Fitting a nanobody to a chagasin family inhibitor

A protein surface that mixes charged side chains, exposed backbone and small nonpolar patches poses an awkward chemical problem. A binder has to cover the nonpolar parts while giving each polar group it buries a substitute for the water it displaces. The site considered here is such a surface, on a chagasin family peptidase inhibitor I42 from Actinomycetes.

The target sequence, which may be one domain of the protein: MKTSKFGAVRLAAAPVLTAATAAATAQATASAATQVVLTNLDGGRTVVAAAGGDVEVRLTAYREQGLNWSWSIPQASTPEVLKRTAGTAEPSGGARAVFHVQHPGTGKITATRHCRPNPGKACLDVVAPWKVTVDVK

The starting binder, a 115-residue nanobody: QVQLQESGGGLVQPGGSLRLSCAASGSVFSGLEFGWYRQPPGKQREWVATIFRDGDTLYADSVKGRFAISRDNAKNTVYLQMNDLKPEDTAVYYCNANRGIGSSWGQGTQVTVSS

Co-folded model of the target and the binder:
Amino acid sequence: MKTSKFGAVRLAAAPVLTAATAAATAQATASAATQVVLTNLDGGRTVVAAAGGDVEVRLTAYREQGLNWSWSIPQASTPEVLKRTAGTAEPSGGARAVFHVQHPGTGKITATRHCRPNPGKACLDVVAPWKVTVDVK
Amino acid sequence: QVQLQESGGGLVQPGGSLRLSCAASGSVFSGLEFGWYRQPPGKQREWVATIFRDGDTLYADSVKGRFAISRDNAKNTVYLQMNDLKPEDTAVYYCNANRGIGSSWGQGTQVTVSS
Repeated sequence: MKTSKFGAVRLAAAPVLTAATAAATAQATASAATQVVLTNLDGGRTVVAAAGGDVEVRLTAYREQGLNWSWSIPQASTPEVLKRTAGTAEPSGGARAVFHVQHPGTGKITATRHCRPNPGKACLDVVAPWKVTVDVK
Repeated sequence: QVQLQESGGGLVQPGGSLRLSCAASGSVFSGLEFGWYRQPPGKQREWVATIFRDGDTLYADSVKGRFAISRDNAKNTVYLQMNDLKPEDTAVYYCNANRGIGSSWGQGTQVTVSS
């Protein structure tokens, strides 16, 4: 007797295999349609996404020259093209957001990074932008 | 590691113009984002403008319509064209190169706007 104890979690592992027929078809189609993932290194890029899918942004806090850099929660400037459906600041200083891709057009996702001082170090009060352009087809 | 060297600063009257240059060496220029920052006397460094690797630009509200950032990949150089300069634009101006996981700074060039 199997209970779906992992009902809410993503199943990293492939299903067991099933071999089961009906369930596989529905889940495969939903899974295949959906996700663009962007990180710190995608800044300044243009990416293509399909309407009906999602774009996830995962920004990782980092250290530079003894200073910690943390992120604002990513935002979109054109809600008719990209609508934020989730956003969180992580305790580490990272940030994540998910945007639903609504309509063809051009969207921009932006965030900023901030210095956080360490003991004995002063922050330079420097805020640096991060941006990706999303071309929705 | 990229190395950055600013030039083009100087003394200028209010309403005047200057063009700052930032020469970059040591890394692939086209893969970097560049920014200009400034540090006014007695204040902390503040962001001025960014040019992304795709050529898109952003500006601080205080300089929109007066300043223009650009890049020339053939010369490995970033520029800041500053028009309609005001006394509050007086600062040391710094070039910054960024990959989203760290950055490099130039040594700065002084801009003084005074009658």

All structures and binding changes here come from computer prediction, not from the lab. Residues are numbered sequentially along each chain, not by an antibody scheme. A script makes each substitution in the best design so far, called the parent sequence.

In the starting model, the second of the nanobody's three binding loops, CDR2, lies against target Gly44 and the stretch from Pro129 to Lys131. CDR1 touches target Gly43, CDR3 reaches target Asn40, Leu41, Glu64 and Arg113, and the framework rests on target Leu124 and Pro129.

The first variant puts methionine in place of Thr50 in CDR2, and predicted binding worsens. Both side chains rest against target Pro129, so the longer one finds no new partner, while binder Asp54 loses its contact with target Gly44. The extra length may nudge the loop out of position. Threonine stays.

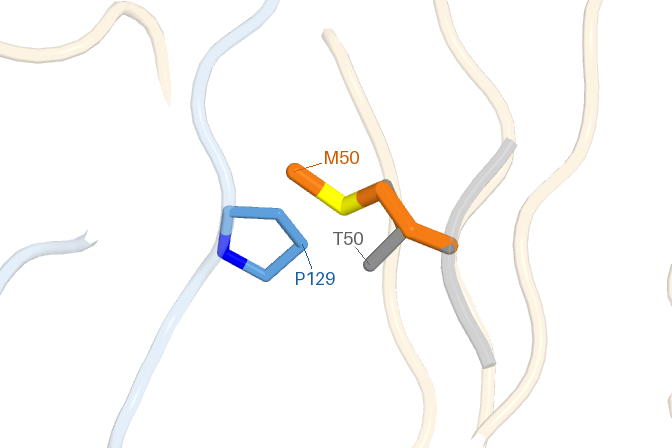
Methionine in place of Thr50 beside target Pro129, with the old side chain gray, the new one orange and the target blue. In every panel, a dashed line is a polar contact in that particular model; the text follows the consensus of the predictions, so the two can differ.

With aspartate in place of Asn98 in CDR3, the interaction is expected to stay about the same. A hydrogen bond to target Arg113 becomes a salt bridge with the same residue. The added attraction may be offset by the cost of stripping water from a charged group. The parent sequence keeps asparagine.

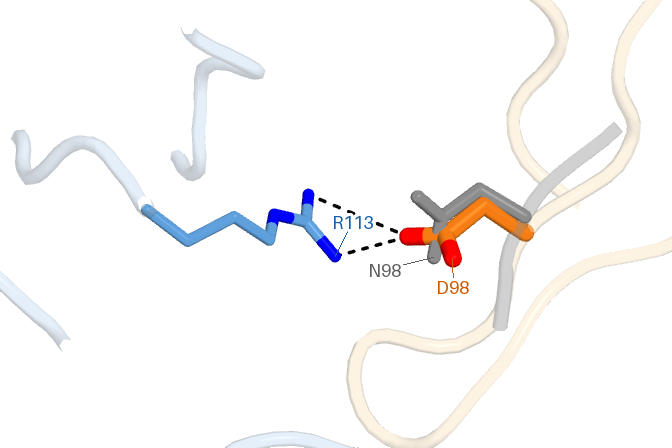
Aspartate in place of Asn98, with target Arg113.

Phenylalanine in place of Leu58 in CDR2 is modeled next, and it appears to enhance binding. Leucine touches only target Pro129, whereas the ring also reaches Lys131. A flat aromatic face plausibly suits both the proline ring and the hydrocarbon stem of a lysine. Elsewhere, binder Glu33 gains a salt bridge with target Arg113, binder Trp47 meets target Ala128, and binder Trp105 hydrogen bonds to target Glu64, although binder Asp54 slips off target Gly44. Phe58 joins the parent sequence.

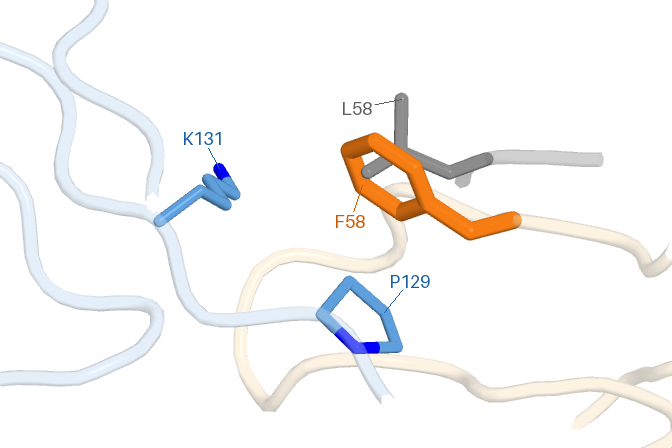
Phenylalanine in place of Leu58, with target Pro129 and Lys131.

As a result of asparagine in place of Glu33 in CDR1, predicted affinity rises. The salt bridge with target Arg113 gives way to a hydrogen bond with the backbone of target Gly43. Binder Asp54 also gains a backbone hydrogen bond with target Gly44 and further bonds to Thr46 and Thr133. The recently acquired contacts of binder Trp47 and Trp105 disappear, as does a bond from binder Gly100 to target Asn40, but a better seated CDR2 seems to outweigh them. Asn33 is carried forward.

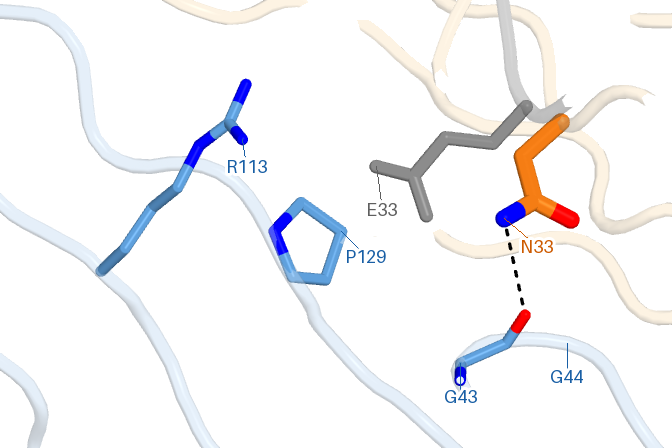
Asparagine in place of Glu33, with target Gly43, Gly44, Arg113 and Pro129.

For binding to the target, tryptophan in place of Phe52 in CDR2 is predicted to be beneficial. Either ring lies against target Gly44, Pro129, Trp130 and Lys131, and the larger one probably fills that space more completely. Binder Thr50 leaves target Pro129, while the nanobody's framework residues Tyr37, Arg45 and Trp47 gain hydrogen bonds to the target backbone at Ala128, Asp125 and Val126, respectively. The parent sequence now carries Asn33, Trp52 and Phe58.

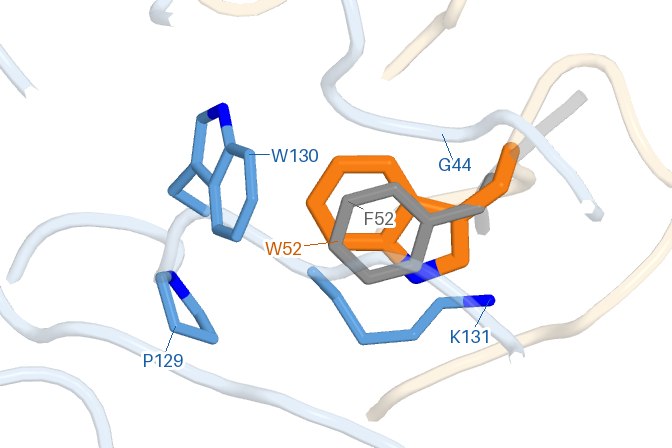
Tryptophan in place of Phe52, with target Gly44, Pro129, Trp130 and Lys131.

The next substitution is serine in place of Asn33, and computed binding worsens sharply. Serine only grazes target Gly43 and Gly44, apparently too short to keep the hydrogen bond to the backbone. The framework also lets go of target Asp125, and binder Arg53 ends up near the like charge of target Arg45. A new bond from binder Trp52 to the backbone of target Pro129 does not compensate, so asparagine stays.

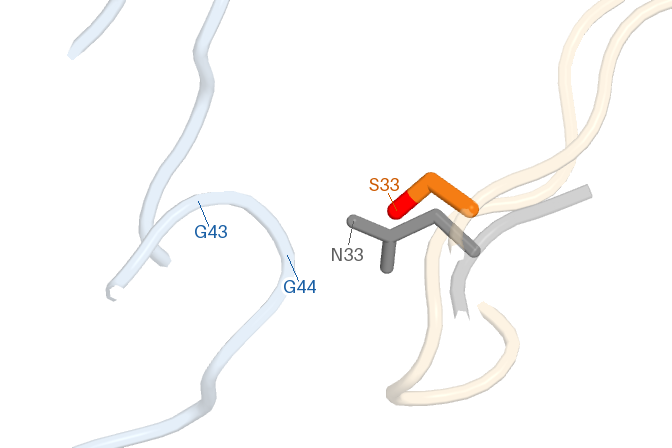
Serine in place of Asn33, with target Gly43 and Gly44.

With asparagine in place of Asp54 in CDR2, the interaction is expected to be strongly disfavored. In the parent sequence, this aspartate nestles against target Gly44, Arg45 and Thr46, hydrogen bonds to Gly44, Thr46 and Thr133, and forms a salt bridge with Lys131. Asparagine has nearly the same shape, which suggests that the charge and the two accepting oxygens matter. The variant cannot be placed reliably on the target, so its contacts are unknown, and it is dropped.

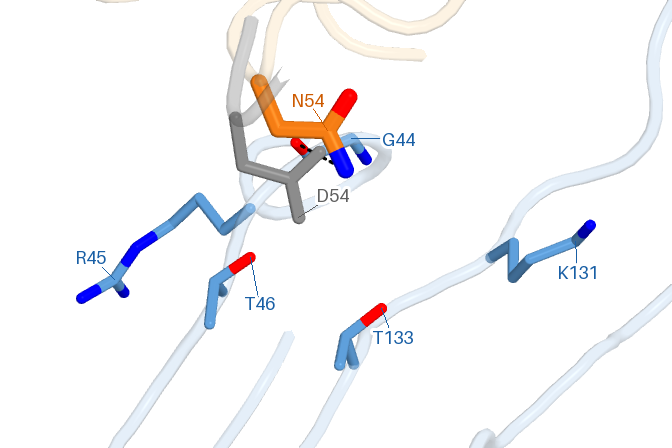
Asparagine in place of Asp54, with target Gly44, Arg45, Thr46, Lys131 and Thr133.

Modeling threonine in place of Asp54 suggests that it severely impairs binding. Again no dependable bound arrangement emerges. Threonine can hydrogen bond, but it is neutral and branches close to the backbone, so it probably cannot serve the target's lysine and both threonines as a carboxylate does. Aspartate is retained.

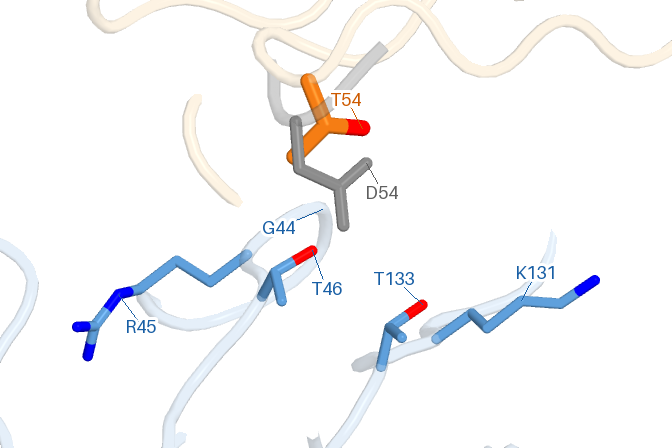
Threonine in place of Asp54, with target Gly44, Arg45, Thr46, Lys131 and Thr133.

As a result of aspartate in place of Arg99 in CDR3, much predicted affinity is lost. Arginine only brushes target residues Asn40 to Gly43, and aspartate only brushes Asn40 and Leu41, so direct contacts explain little. A negative charge near target Asp42 may be unwelcome. Although CDR3 gains hydrogen bonds to target Arg113 and Asn40, the framework loses its hold on target Asp125. The substitution is set aside.

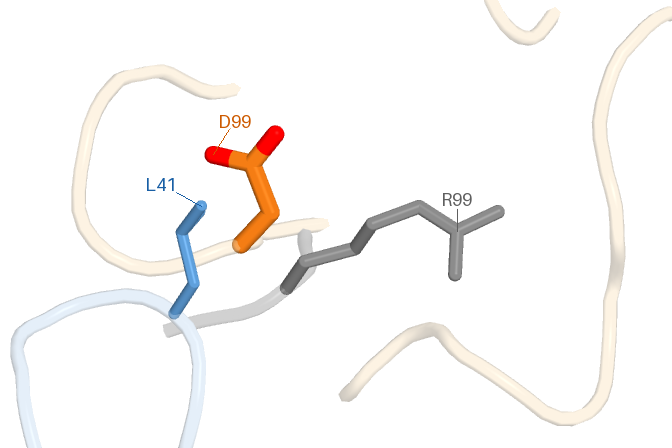
Aspartate in place of Arg99, with target Leu41.

For modeled binding, glutamate in place of Asp56 in CDR2 is highly detrimental. Locally it looks fine, keeping the salt bridges with target Lys108 and Lys131 and adding a hydrogen bond to Thr133. Farther away, however, the framework loses its bond to target Ala128 and its contacts with Asp125. Making room for one more methylene group may shift the whole nanobody. Asp56 stays.

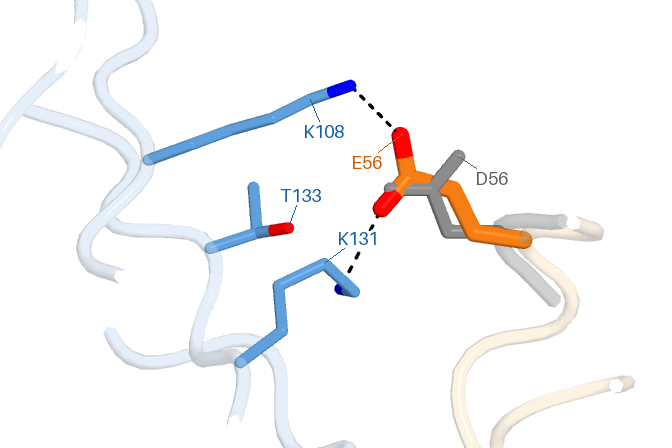
Glutamate in place of Asp56, with target Lys108, Lys131 and Thr133.

Next comes serine in place of Gly100 in CDR3, and predicted binding worsens. The backbone keeps its hydrogen bond to target Arg113, and the new hydroxyl bonds to the backbone of target Gly43. The framework gains a bond to target Cys123 but gives up those to Asp125 and Ala128, so a local gain may again cost a better fit elsewhere. The parent sequence keeps glycine.

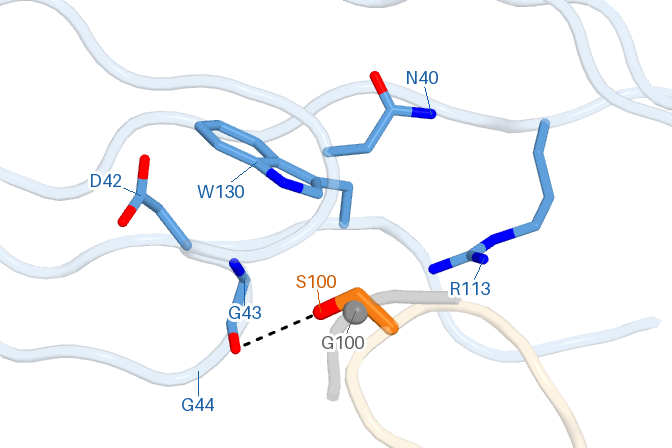
Serine in place of Gly100, with target Asn40, Asp42, Gly43, Gly44, Arg113 and Trp130.

With glutamine in place of Arg53 in CDR2, the interaction is computed to be disfavored. Arginine hydrogen bonds to the target backbone at both Leu41 and Gly43. Glutamine still lies against target Gly44 and Arg45 but keeps only the Gly43 bond, and binder Asp54 loses its packing against target Thr46. Arginine's reach and multiple donors seem useful here, and it remains.

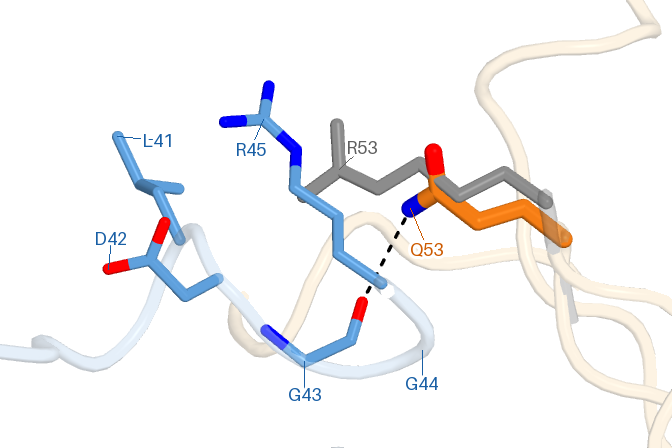
Glutamine in place of Arg53, with target Leu41, Asp42, Gly43, Gly44 and Arg45.

When arginine in place of Asn33 is modeled, it appears to impair binding greatly. The prediction settles on no trustworthy complex, so any explanation is tentative. A long cation probably fits poorly where a compact amide meets the backbone of target Gly43, especially with target Arg113 nearby. Asparagine is kept, having fared better than glutamate, serine and arginine.

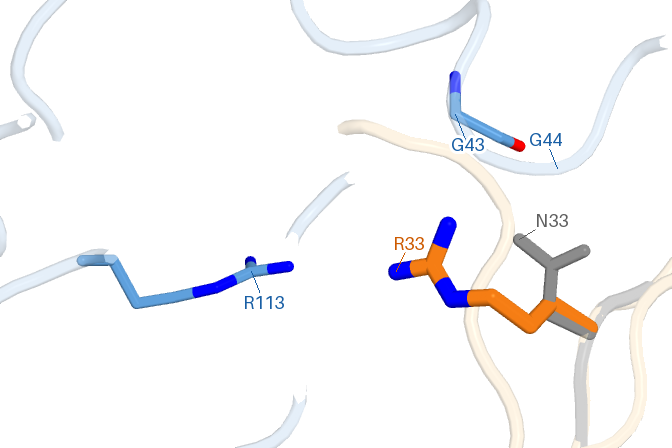
Arginine in place of Asn33, laid onto the pose of the parent sequence, with target Gly43, Gly44 and Arg113.

As a result of tyrosine in place of Arg99, predicted affinity falls steeply. Tyrosine makes only glancing contact with target Leu41, while binder Asp54 loses packing against target Thr46 and binder Phe58 leaves target Thr110 and Lys131. Since a neutral replacement also fares badly, repulsion cannot be the whole story at this position. Arginine may support the loop's shape or the overall charge balance, though the contacts do not show how. It stays.

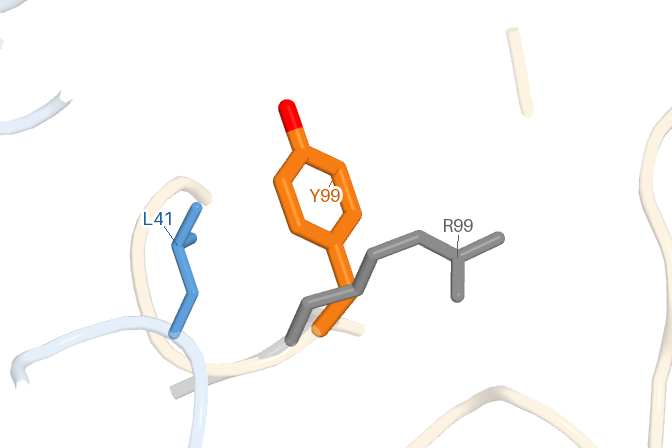
Tyrosine in place of Arg99, with target Leu41.

For binding to the target, arginine in place of Gly102 in CDR3 is predicted to be detrimental. Glycine hydrogen bonds to target Glu64 through its backbone. Arginine, despite its opposite charge, forms no salt bridge and hardly meets that glutamate, and framework bonds to target Val126 and Ala128 are lost too. The loop may need glycine's flexibility to present its backbone, and the parent sequence is unchanged.

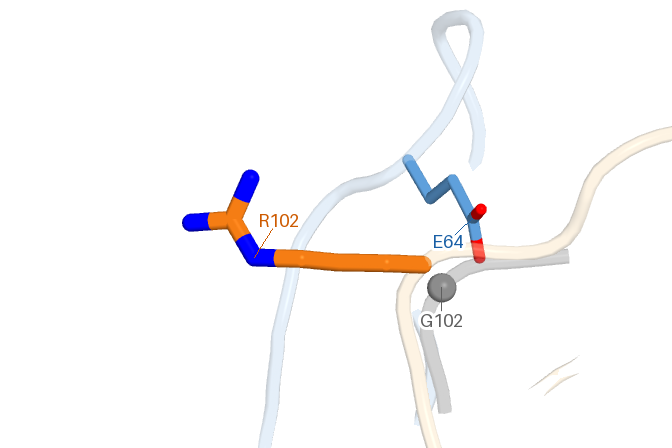
Arginine in place of Gly102, with target Glu64.

Another variant has phenylalanine in place of Asp54, and computed binding worsens greatly. No credible placement is found from which to read new contacts. The ring can replace neither the hydrogen bonds to target Thr46 and Thr133 nor the salt bridge with Lys131. Bulk may add to the trouble, but what all three replacements share is the missing carboxylate. Aspartate remains.

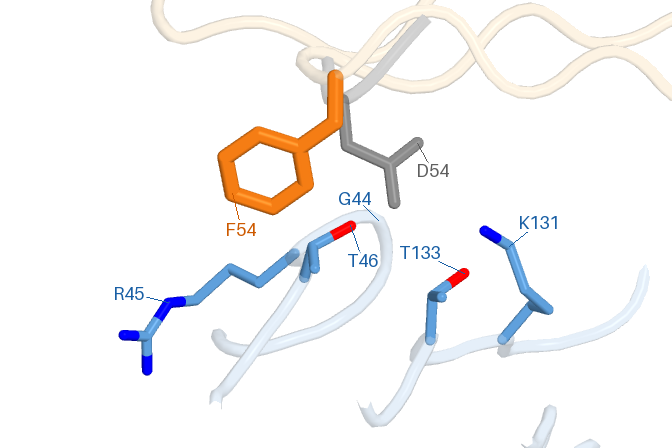
Phenylalanine in place of Asp54, laid onto the pose of the parent sequence, with target Gly44, Arg45, Thr46, Lys131 and Thr133.

In the model, methionine in place of Trp52 appears to weaken binding severely. Methionine touches target Gly43, Gly44, Trp130 and Lys131 but leaves Pro129, which binder Thr50 picks up. The framework bonds to target Val126 and Ala128 that arrived with tryptophan vanish. A flexible chain seems a poor substitute for a broad, rigid ring, and tryptophan is retained.

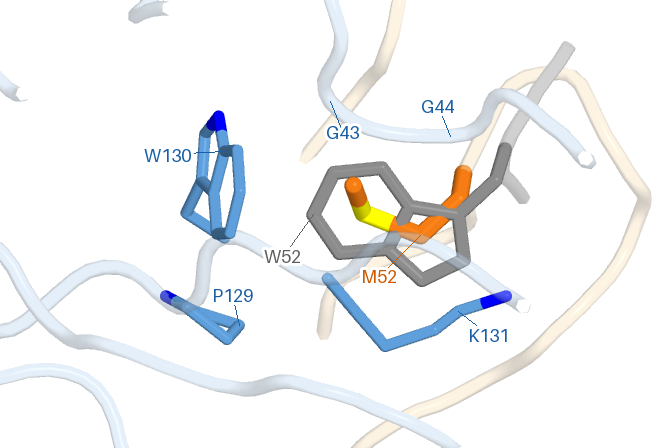
Methionine in place of Trp52, with target Gly43, Gly44, Pro129, Trp130 and Lys131.

The best design overall has asparagine in place of Glu33, tryptophan in place of Phe52 and phenylalanine in place of Leu58. It is predicted to bind far better than the starting nanobody, with a confidently modeled interface.

Its sequence: QVQLQESGGGLVQPGGSLRLSCAASGSVFSGLNFGWYRQPPGKQREWVATIWRDGDTFYADSVKGRFAISRDNAKNTVYLQMNDLKPEDTAVYYCNANRGIGSSWGQGTQVTVSS

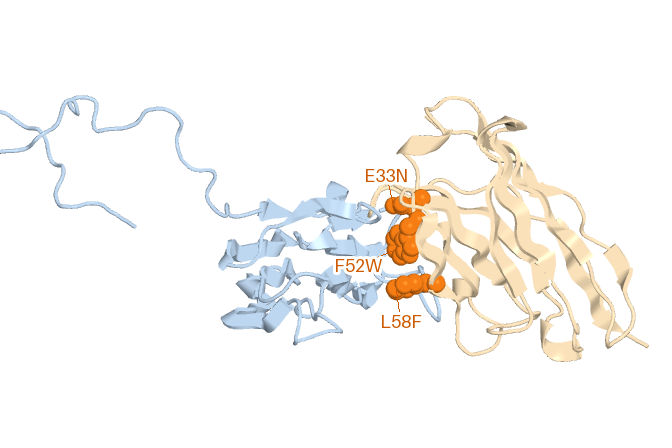
The whole final complex, with the target pale blue, the binder pale orange and the side chains that differ from the start as orange spheres.

The predictions favor a binder that meets this target with a CDR2 built from aromatic rings and short acids. Binder Trp52 and Phe58 cover the surface around target Pro129 and Lys131. Binder Asp54 ties together target Thr46, Lys131 and Thr133, while binder Asp56 pairs with target Lys108 and Lys131. Charge appears essential at binder position 54, and at position 56 even a slightly longer acid is costly.

They also favor hydrogen bonds to the target's exposed backbone, from a compact amide at binder position 33, an arginine at 53, and a framework lying along target Asp125 to Ala128. In CDR3 they prefer glycine at 100 and 102, on either side of Ile101, which sits against target Asn40, Leu41, Tyr62 and Trp71. Binder Arg99 is worth keeping despite its faint contacts.

The changes to avoid, by these predictions, are neutralizing binder Asp54, removing the ring at 52, shortening or lengthening the side chain at 33, putting methionine at 50, and giving side chains to those CDR3 glycines. A new hydrogen bond or salt bridge is no guarantee of better modeled binding, so each substitution is best judged by what happens across the whole interface.